# Reading a nanobody interface on a molybdopterin synthase sulfur carrier subunit, one design at a time

The target is the molybdopterin synthase sulfur carrier subunit from Rhodococcus, a small protein that carries sulfur for making the molybdenum cofactor. The binder is a nanobody, numbered here sequentially along the chain, not by an antibody scheme.

Target sequence: MVEVRYFAGAKDASGCASETFELPEGSDLTALRAAVLDRHGTALEDVLRVSAFLVGDALTRDLSTTVGDRVDVLPPFAGG

Starting binder sequence: EVQLVESGGGLVQAGGSLRLSCVASGIDIDDYWLAWYRQPPGNERDWVATILDEDELYADSVKGRFTVSRDNAKNTLYLQMNSLEPEDTATYYCWDLEGDIWGQGTLVTVSS

Predicted complex (target, then binder):
Amino acid sequence: MVEVRYFAGAKDASGCASETFELPEGSDLTALRAAVLDRHGTALEDVLRVSAFLVGDALTRDLSTTVGDRVDVLPPFAGG
Amino acid sequence: EVQLVESGGGLVQAGGSLRLSCVASGIDIDDYWLAWYRQPPGNERDWVATILDEDELYADSVKGRFTVSRDNAKNTLYLQMNSLEPEDTATYYCWDLEGDIWGQGTLVTVSS
């Protein structure tokens, strides 16, 4: 189980602040992104393309990063 | 061009406090967020804290001790560091995600 939290424009596009996904152990951000897009469709496509991801205490754009229990989706822009 | 200038570092005893500043130019922190990182001696840079909209995010090792904030009128990001521990010793950087730009860093040394 992986908790995904959405911030800023990602929260607006997903329609939720957080949700969970079931992913195989050892899955990476590539797999997580695919699962998110499968659930939400094109609503998150542009946001995810430009976002960084916080995996534990690692803030990264490297999609080969193995996910843990939680991933935060942080778009590059803030609402103010 | 984007420039980030950190300040506020220094030598402090364990249990003490410091407030770091990152003054940005060439980027509007109303529109684009910055992050605090730190690099302990001999180690990689580790993410510390970010403020995005009204949400404050912290690494587990600093939760409850550090507070990130910003002053949009001054285009400045702050890091209030309380209850400092020797393991907080590091060069602290601010980082612009969008432009992949780092500041020069400000050294924080926490003595036991």

The site is a mostly nonpolar patch on the target. Strand residues Phe7, Ala52, Leu54, Leu59 and Leu74 form its floor, and the loop from Pro75 to Gly79 runs alongside. Charge is sparse: Lys11, Asp57 and Arg61.

On the binder, Trp33, Leu52 and Leu57 cover the nonpolar floor. Asp53 hydrogen-bonds to the backbone of the target's Gly79, Asp55 pairs with Lys11, and Glu98 pairs with Arg61. Framework residues Tyr37, Trp47 and Asp60 hold the edge near Leu59 and Asp57.

Nothing here has been tested at the bench: the structures and the binding effects alike are a model's predictions.

## 1. L52N + L57T

Both substitutions are in CDR2. In the parent sequence, Leu52 sits against the target's Ala8, Leu74 and Ala78, while Leu57 covers Phe7 and Leu74. Each is exchanged for a smaller or more polar side chain.

This design is predicted to impair binding severely, so the parent sequence stays. The model cannot place the variant reliably, which leaves no new contacts to read. A likely reason is that polar groups are a poor match for this nonpolar surface, though the two effects can't be separated.

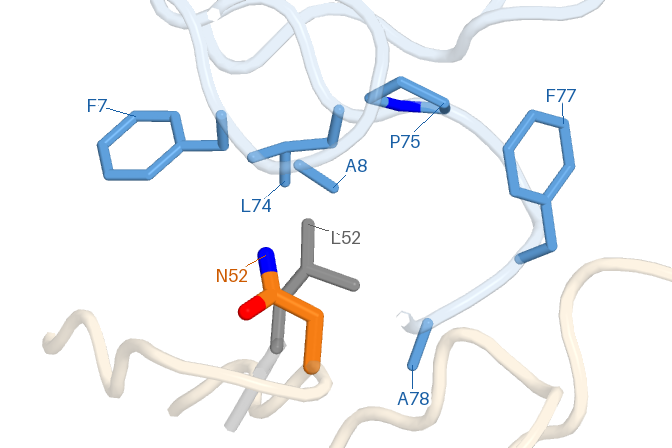
Close-up of L52N laid onto the earlier design's pose, with the old side chain gray, the new one orange, and target residues including Ala8, Leu74 and Ala78 blue. The close-ups each come from a single predicted structure, whose polar contacts are dashed; the text counts only contacts that most of the models share.

## 2. W33Y

Trp33, in CDR1, lies across the target's Leu59, Leu74, Pro75, Pro76 and Phe77, and its side chain hydrogen-bonds to the backbone of Pro75. The substitution keeps an aromatic ring but makes it smaller and adds a hydroxyl.

The predicted effect is strongly negative, and Trp33 is kept. Again the model settles on no dependable pose. Perhaps the hydroxyl is unwelcome among so many nonpolar neighbors.

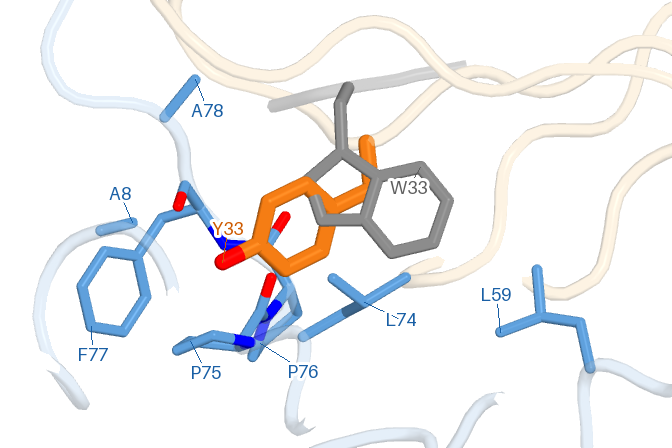
Close-up of W33Y laid onto the earlier design's pose, near target residues Leu59, Leu74, Pro75, Pro76 and Phe77.

## 3. Y58K

Tyr58, in CDR2, makes only marginal contact with the target's Asp57. Lysine replaces the ring with a flexible, positively charged chain, which could in principle be drawn to that acid.

The design scores level with the parent sequence, which is not replaced. Lys58 forms no lasting contact with the target. Little was held here before and little is held after, which fits the flat prediction.

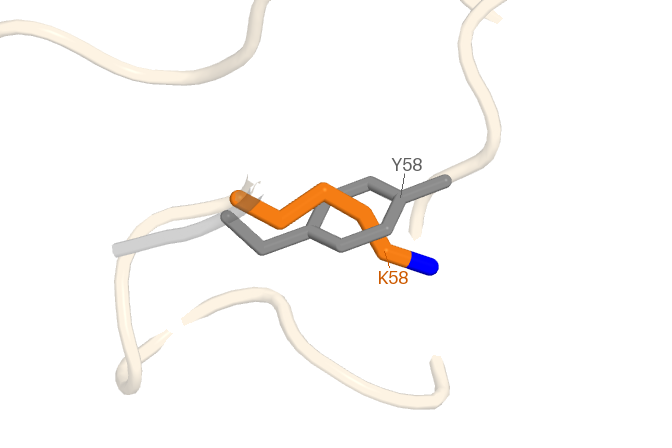
Close-up of Y58K, where no target residue is close enough to be drawn.

## 4. Y32H + Y58W + A59S

Tyr32, in CDR1, rests on the target's Phe77. In CDR2, Tyr58 grazes Asp57 and Ala59 sits against that same residue. The substitutions bring in a smaller, more polar ring, a larger ring and a small hydroxyl.

The trio is predicted to bind more weakly, and none of it is carried forward. With no trustworthy pose, the contacts can't say which change is responsible. Trading Tyr32's ring for a more polar one beside Phe77 is one plausible cost.

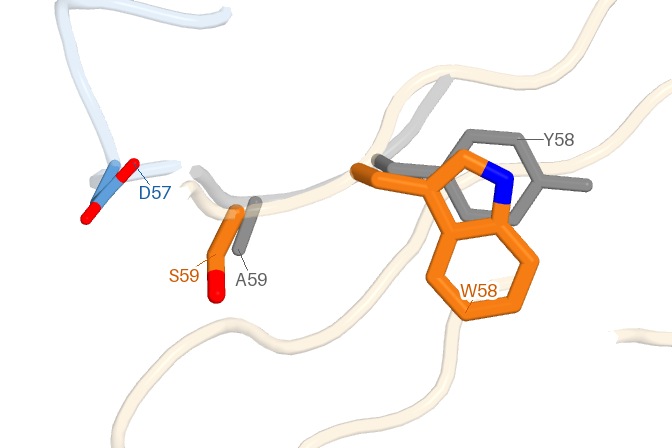
Close-up of Y58W and A59S beside the target's Asp57.

## 5. D53T

Asp53, in CDR2, touches the target's Ala78, and its side chain hydrogen-bonds to the backbone of Gly79. Threonine is similar in size but uncharged.

Alone, this substitution is predicted to diminish binding, so Asp53 remains. Thr53 makes only slight contact with Phe77, and the hydrogen bond to Gly79 is gone. Losses spread to neighbors: Trp33 gives up Leu59 and its hydrogen bond to Pro75, and Leu52 gives up Ala8. The aspartate's polar contact probably helps to hold this loop in place.

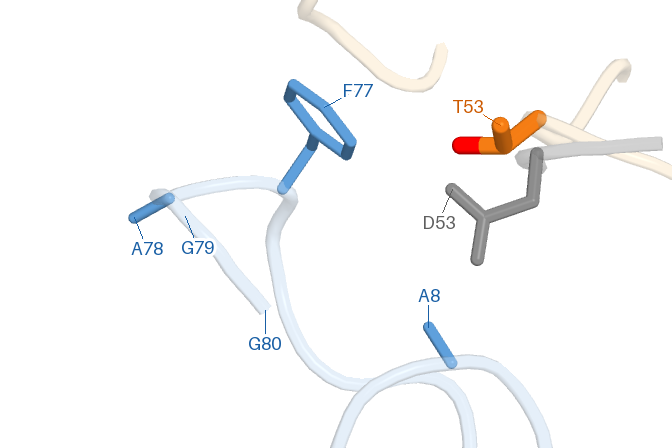
Close-up of D53T near target residues Phe77, Ala78 and Gly79.

## 6. D30T + W33Y + D53I

Asp30, in CDR1, has a faint contact with the target's Ala78. Trp33 and Asp53 have the roles already described, on the nonpolar floor and at Gly79. The design exchanges all three at once.

It scores far below the parent sequence in the prediction, and the parent is retained. No pose is reliable enough to interpret. W33Y alone was already predicted to be very harmful, so the result is unsurprising, but the shares of D30T and D53I remain unknown.

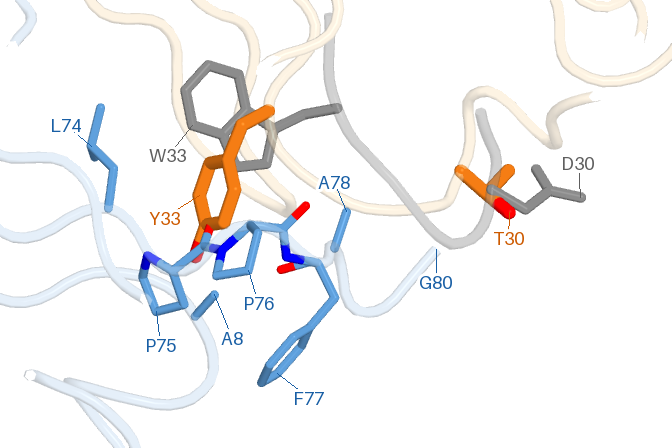
Close-up of D30T and W33Y laid onto the earlier design's pose, near target residues Leu74, Pro75, Pro76, Phe77 and Ala78.

## 7. D31L

Asp31, in CDR1, meets the target's Ala78 through a hydrogen bond between the two backbones. The substitution swaps a charged side chain for a nonpolar one.

Predicted binding is essentially unchanged, and Asp31 stays. Leu31 makes the same backbone hydrogen bond to Ala78. Since the side chain isn't what makes the contact, its identity may matter little.

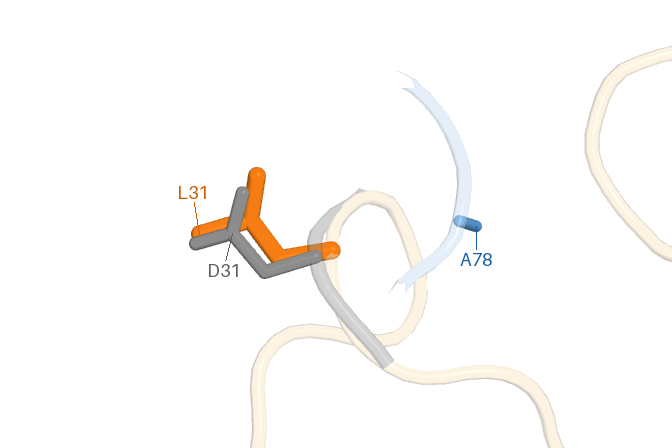
Close-up of D31L beside the target's Ala78.

## 8. Y32I + L57V + A59H

Here Tyr32 leaves the target's Phe77, Leu57 leaves Phe7 and Leu74, and Ala59 leaves Asp57. Their replacements are a branched aliphatic, a shorter aliphatic and a much larger polar ring.

The predicted effect is strongly negative, and the parent sequence carries on. The pose is again too uncertain to give contacts. Valine's shorter reach over Phe7 and Leu74 may contribute, but so may the other two changes.

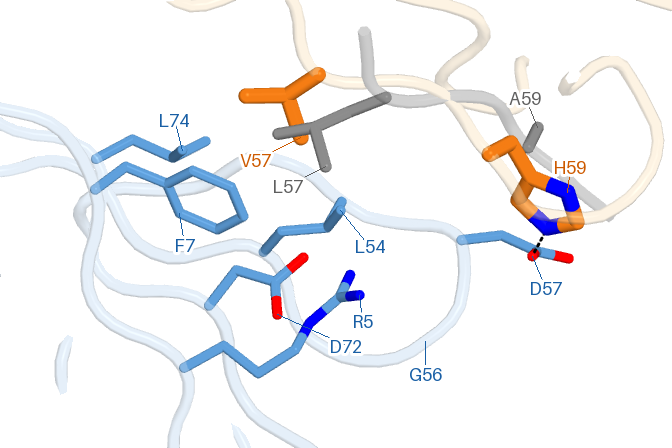
Close-up of L57V and A59H near target residues Phe7, Leu54, Asp57 and Leu74.

## 9. D30S + L52V + D53L

Asp30 barely meets the target's Ala78, Leu52 covers Ala8, Leu74 and Ala78, and Asp53 bonds to the Gly79 backbone. The substitutions remove two charges and shorten one aliphatic chain.

The design is predicted to bind more weakly and is set aside. Val52 retains only light contact with Ala8, Leu74 and Pro75. Leu53 does sit against Ala8 and Ala78, but without the hydrogen bond to Gly79. Thinner coverage from position 52 and the missing polar contact are both reasonable suspects.

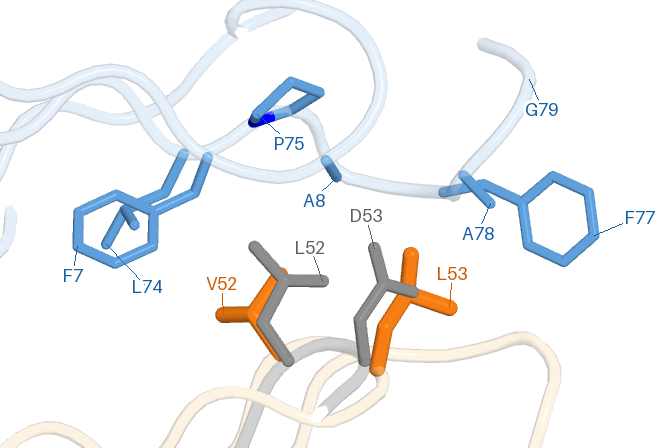
Close-up of L52V and D53L near target residues Ala8, Leu74, Pro75, Ala78 and Gly79.

## 10. D30Y

Asp30 again, this time alone. It has a weak contact with the target's Ala78, and tyrosine offers a large aromatic ring in its place.

The substitution is predicted to impair binding, so Asp30 stays. Tyr30 only grazes Phe77, and at a distance the backbone hydrogen bond from the binder's Asp60 to the target's Asp57 disappears. The contacts don't show why a change at position 30 would have that effect.

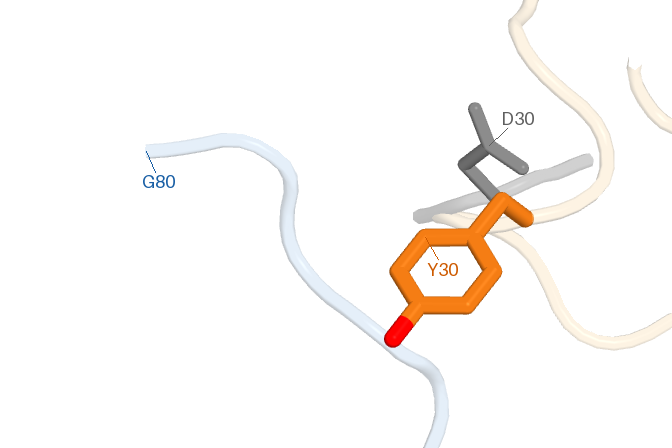
Close-up of D30Y near the target's Gly80.

## 11. D30A + D31W + L57F

Two acids in CDR1 go, one to a small side chain and one to a large aromatic. In CDR2, Leu57, which covers the target's Phe7 and Leu74, becomes an aromatic too.

This design is predicted to improve binding. It becomes the parent sequence, carrying Ala30, Trp31 and Phe57. Phe57 reaches Leu54 as well as Phe7 and Leu74, Trp31 keeps the backbone bond to Ala78 and adds Gly79 and Gly80, and Trp33 gains Ala52. Wider nonpolar coverage is the likely theme, but the gain belongs to the three together.

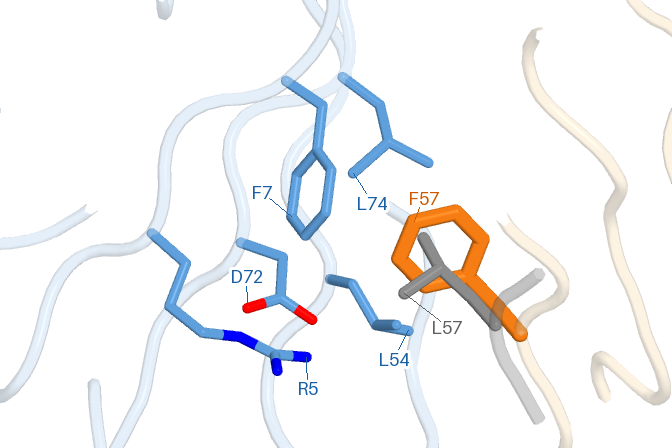
Close-up of L57F near target residues Phe7, Leu54 and Leu74.

## 12. L52M + D55K

Leu52 covers the target's Ala8, Leu74 and Ala78. Asp55 lies against Phe7 and, in the starting design, also pairs with Lys11. The substitutions bring a longer, flexible nonpolar chain and a reversal of charge.

The pair scores below the parent sequence in the prediction and is dropped. Met52 gains Phe7 but loses Ala78, while Lys55 still touches Phe7. Trp33 loses Ala52, and Asp53 loses its bond to Gly79. A positive charge near the target's Lys11 is probably unfavorable, though L52M may share the blame.

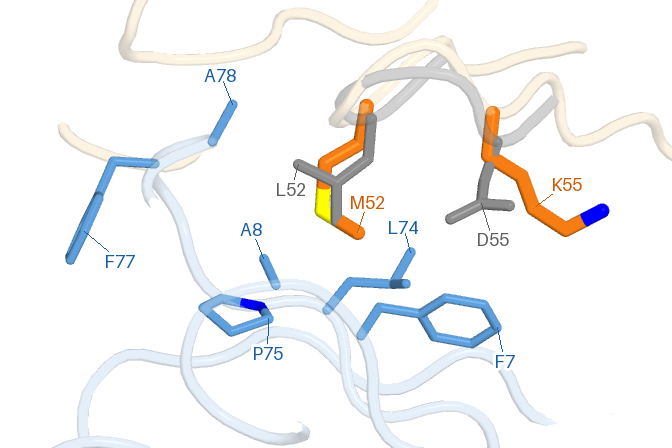
Close-up of L52M and D55K near target residues Phe7, Ala8, Leu74 and Ala78.

## 13. D53S + D100G

Asp53 makes its usual contacts with the target's Ala78 and Gly79. Asp100, in CDR3, has no steady contact with the target. Serine is smaller and uncharged, and glycine removes the side chain entirely.

Predicted binding falls sharply, and both aspartates are kept. Ser53 holds nothing steadily. Trp31 loses its backbone bond to Ala78, Tyr32 loses Phe77 and Trp33 loses Leu59. The loss of Asp53's anchoring is a sensible suspect, given the earlier D53T result, but D100G can't be cleared.

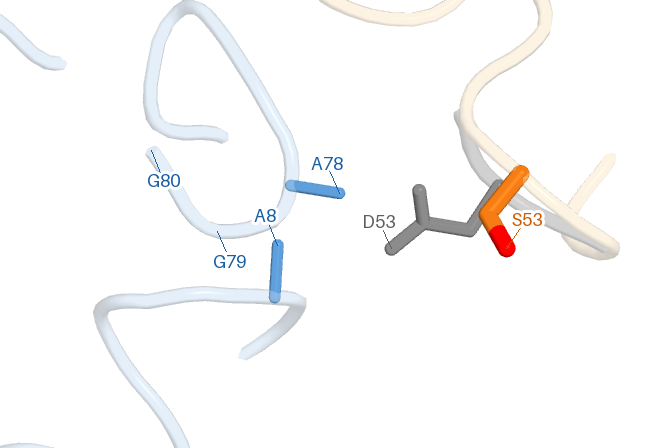
Close-up of D53S near target residues Ala78 and Gly79.

## 14. W33L

In the current parent sequence, Trp33 covers the target's Ala52, Leu59, Leu74, Pro75 and Pro76, with a side-chain hydrogen bond to the Pro75 backbone. Leucine is much smaller and wholly nonpolar.

The substitution is predicted to boost binding, and Leu33 enters the parent sequence. It touches only Leu74 and Pro76, but adds a backbone-to-backbone hydrogen bond with Pro76; Leu52 loses Ala78. Fewer contacts with a better prediction is a useful caution against counting them. A compact nonpolar side chain may simply suit this spot.

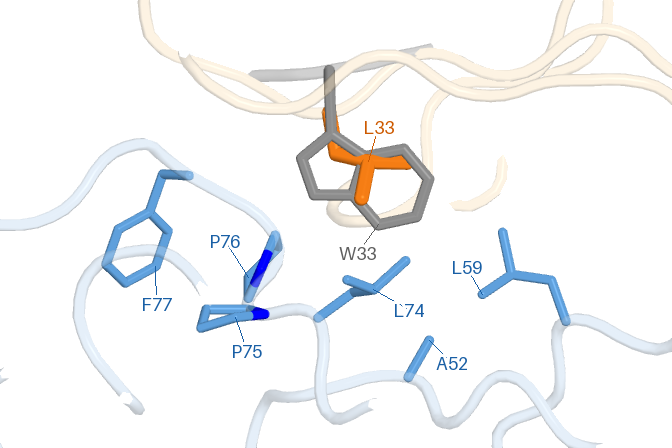
Close-up of W33L near target residues Leu59, Leu74, Pro75 and Pro76.

## 15. F57L

This substitution returns position 57 to its starting residue while leaving everything else alone. Phe57 covers the target's Phe7, Leu54 and Leu74.

It is predicted to bind more weakly, so Phe57 stays. Leu57 still meets Phe7 and Leu74 but no longer Leu54. Leu52 regains Ala78 yet loses Leu74. The larger aromatic face probably covers this nonpolar surface better.

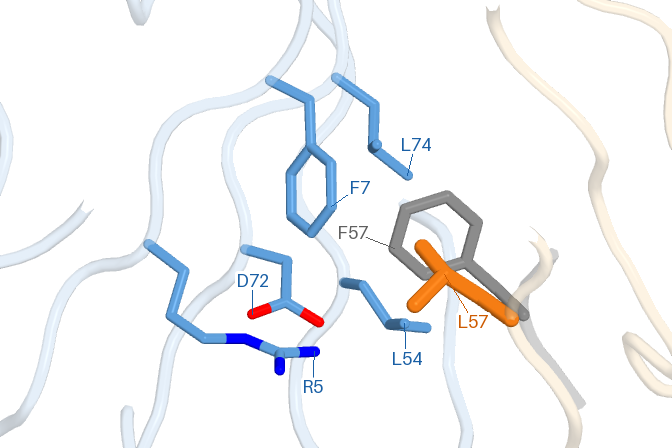
Close-up of F57L near target residues Phe7, Leu54 and Leu74.

## 16. W31D + E56I

Trp31 bonds to the target's Ala78 through its backbone, and the substitution restores the original aspartate. Glu56, in CDR2, has no steady contact with the target; isoleucine replaces its charge with a nonpolar side chain.

The predicted effect is positive and large, and Asp31 and Ile56 join the parent sequence. Asp31 keeps the backbone bond, and Ile56 touches nothing steadily. Elsewhere, Leu52 regains Ala78 and Glu98 reaches Phe77. These modest gains don't fully explain so large a change, and the two substitutions aren't separated.

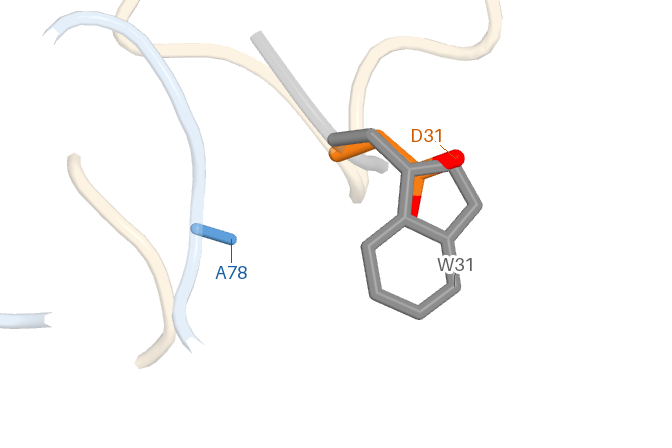
Close-up of W31D beside the target's Ala78.

## 17. A30D + L52F

Ala30 lightly touches the target's Ala78, and Leu52 covers Ala8, Leu74 and Ala78. The first substitution restores the starting acid, and the second puts in a bulky ring.

The design is predicted to bind far more weakly, and neither change is kept. Phe52 touches Phe7, Ala8, Pro75, Phe77 and Ala78 but loses Leu74, while Asp30 holds nothing steadily. The ring may be too bulky for Leu52's place, though A30D could also contribute.

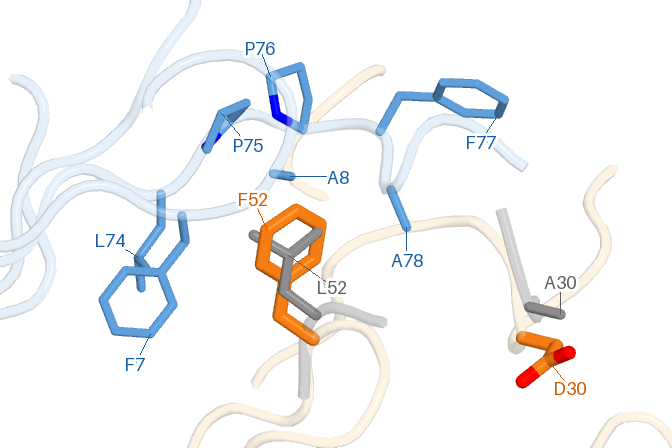
Close-up of A30D and L52F near target residues Phe7, Ala8, Pro75, Phe77 and Ala78.

## 18. D31F

Asp31 holds the target's Ala78 by its backbone. Phenylalanine tests a large nonpolar side chain at the same place.

The prediction barely moves, and Asp31 remains. Phe31 makes the same backbone bond and no other notable contact. As with D31L, the backbone seems to do the work.

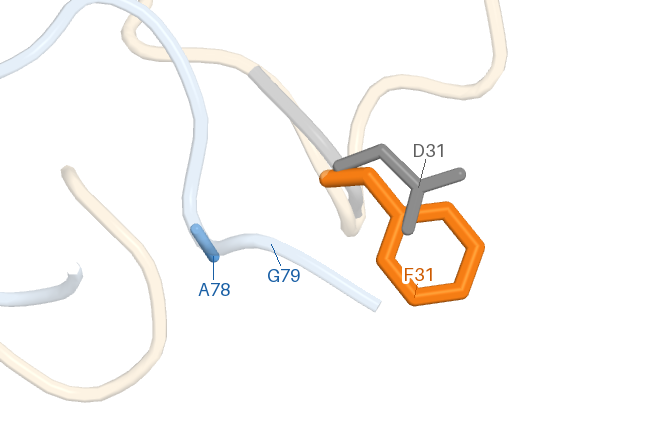
Close-up of D31F near target residues Ala78 and Gly79.

## 19. L33Y + D55R + F57L

Leu33 covers the target's Leu74 and Pro76 and bonds to the Pro76 backbone. Asp55 lies against Phe7, and Phe57 covers Phe7, Leu54 and Leu74. All three change together.

The combination scores far below the parent sequence in the prediction and is rejected. No pose is dependable. F57L was unfavorable alone, and a polar hydroxyl at position 33 or a positive charge near Lys11 may add to the cost.

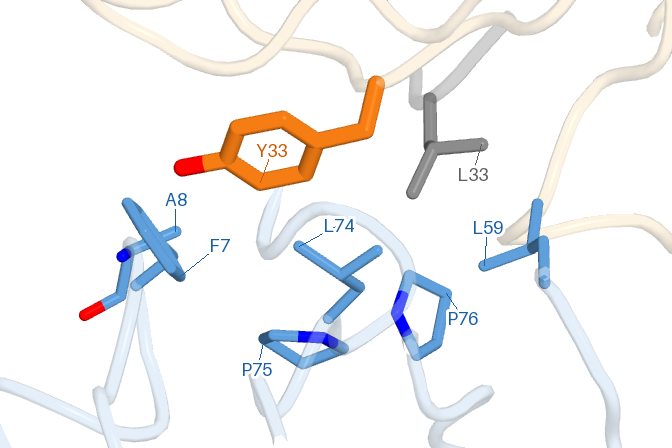
Close-up of L33Y near target residues Leu59, Leu74, Pro75 and Pro76.

## The final design

The best design is the parent sequence left by W31D + E56I. It differs from the start by D30A, W33L, E56I and L57F, and is predicted to bind far more tightly than the starting design.

Final binder sequence: EVQLVESGGGLVQAGGSLRLSCVASGIDIADYLLAWYRQPPGNERDWVATILDEDIFYADSVKGRFTVSRDNAKNTLYLQMNSLEPEDTATYYCWDLEGDIWGQGTLVTVSS

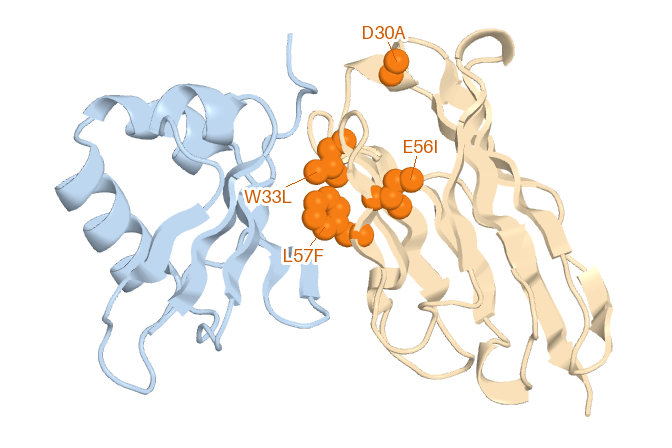
The whole final complex, with the target pale blue, the binder pale orange, and the side chains that differ from the start shown as orange spheres.

## What this target wants from a binder

The predictions favor a nonpolar core with a few well-placed polar contacts. Position 57 is the clearest case: phenylalanine suits Phe7, Leu54 and Leu74, and reverting it to leucine alone costs predicted binding. Position 33 favors compact, nonpolar leucine over tryptophan, while tyrosine does badly alone in the starting sequence and in both combinations. At position 52, leucine outlasts asparagine, valine, methionine and phenylalanine, though each was tried alongside other changes.

Asp53 is worth keeping beside Ala78 and Gly79. Threonine alone weakens the prediction, and serine, leucine and isoleucine all appear in unfavorable combinations. The final model no longer shows the bond to Gly79, however, so that bond can't be the whole story. An acid at position 55 also looks prudent near Lys11, since lysine and arginine appear only in losing combinations.

Position 31 tolerates aspartate, leucine or phenylalanine, because its backbone makes the contact with Ala78. Position 58 tolerates lysine. Position 30 disfavors tyrosine, while the value of alanine there, like that of isoleucine at 56, is not isolated.

What to avoid, then, is polar groups over the nonpolar floor, positive charge near Lys11, and the assumption that a bigger side chain or more contacts must mean a better binder.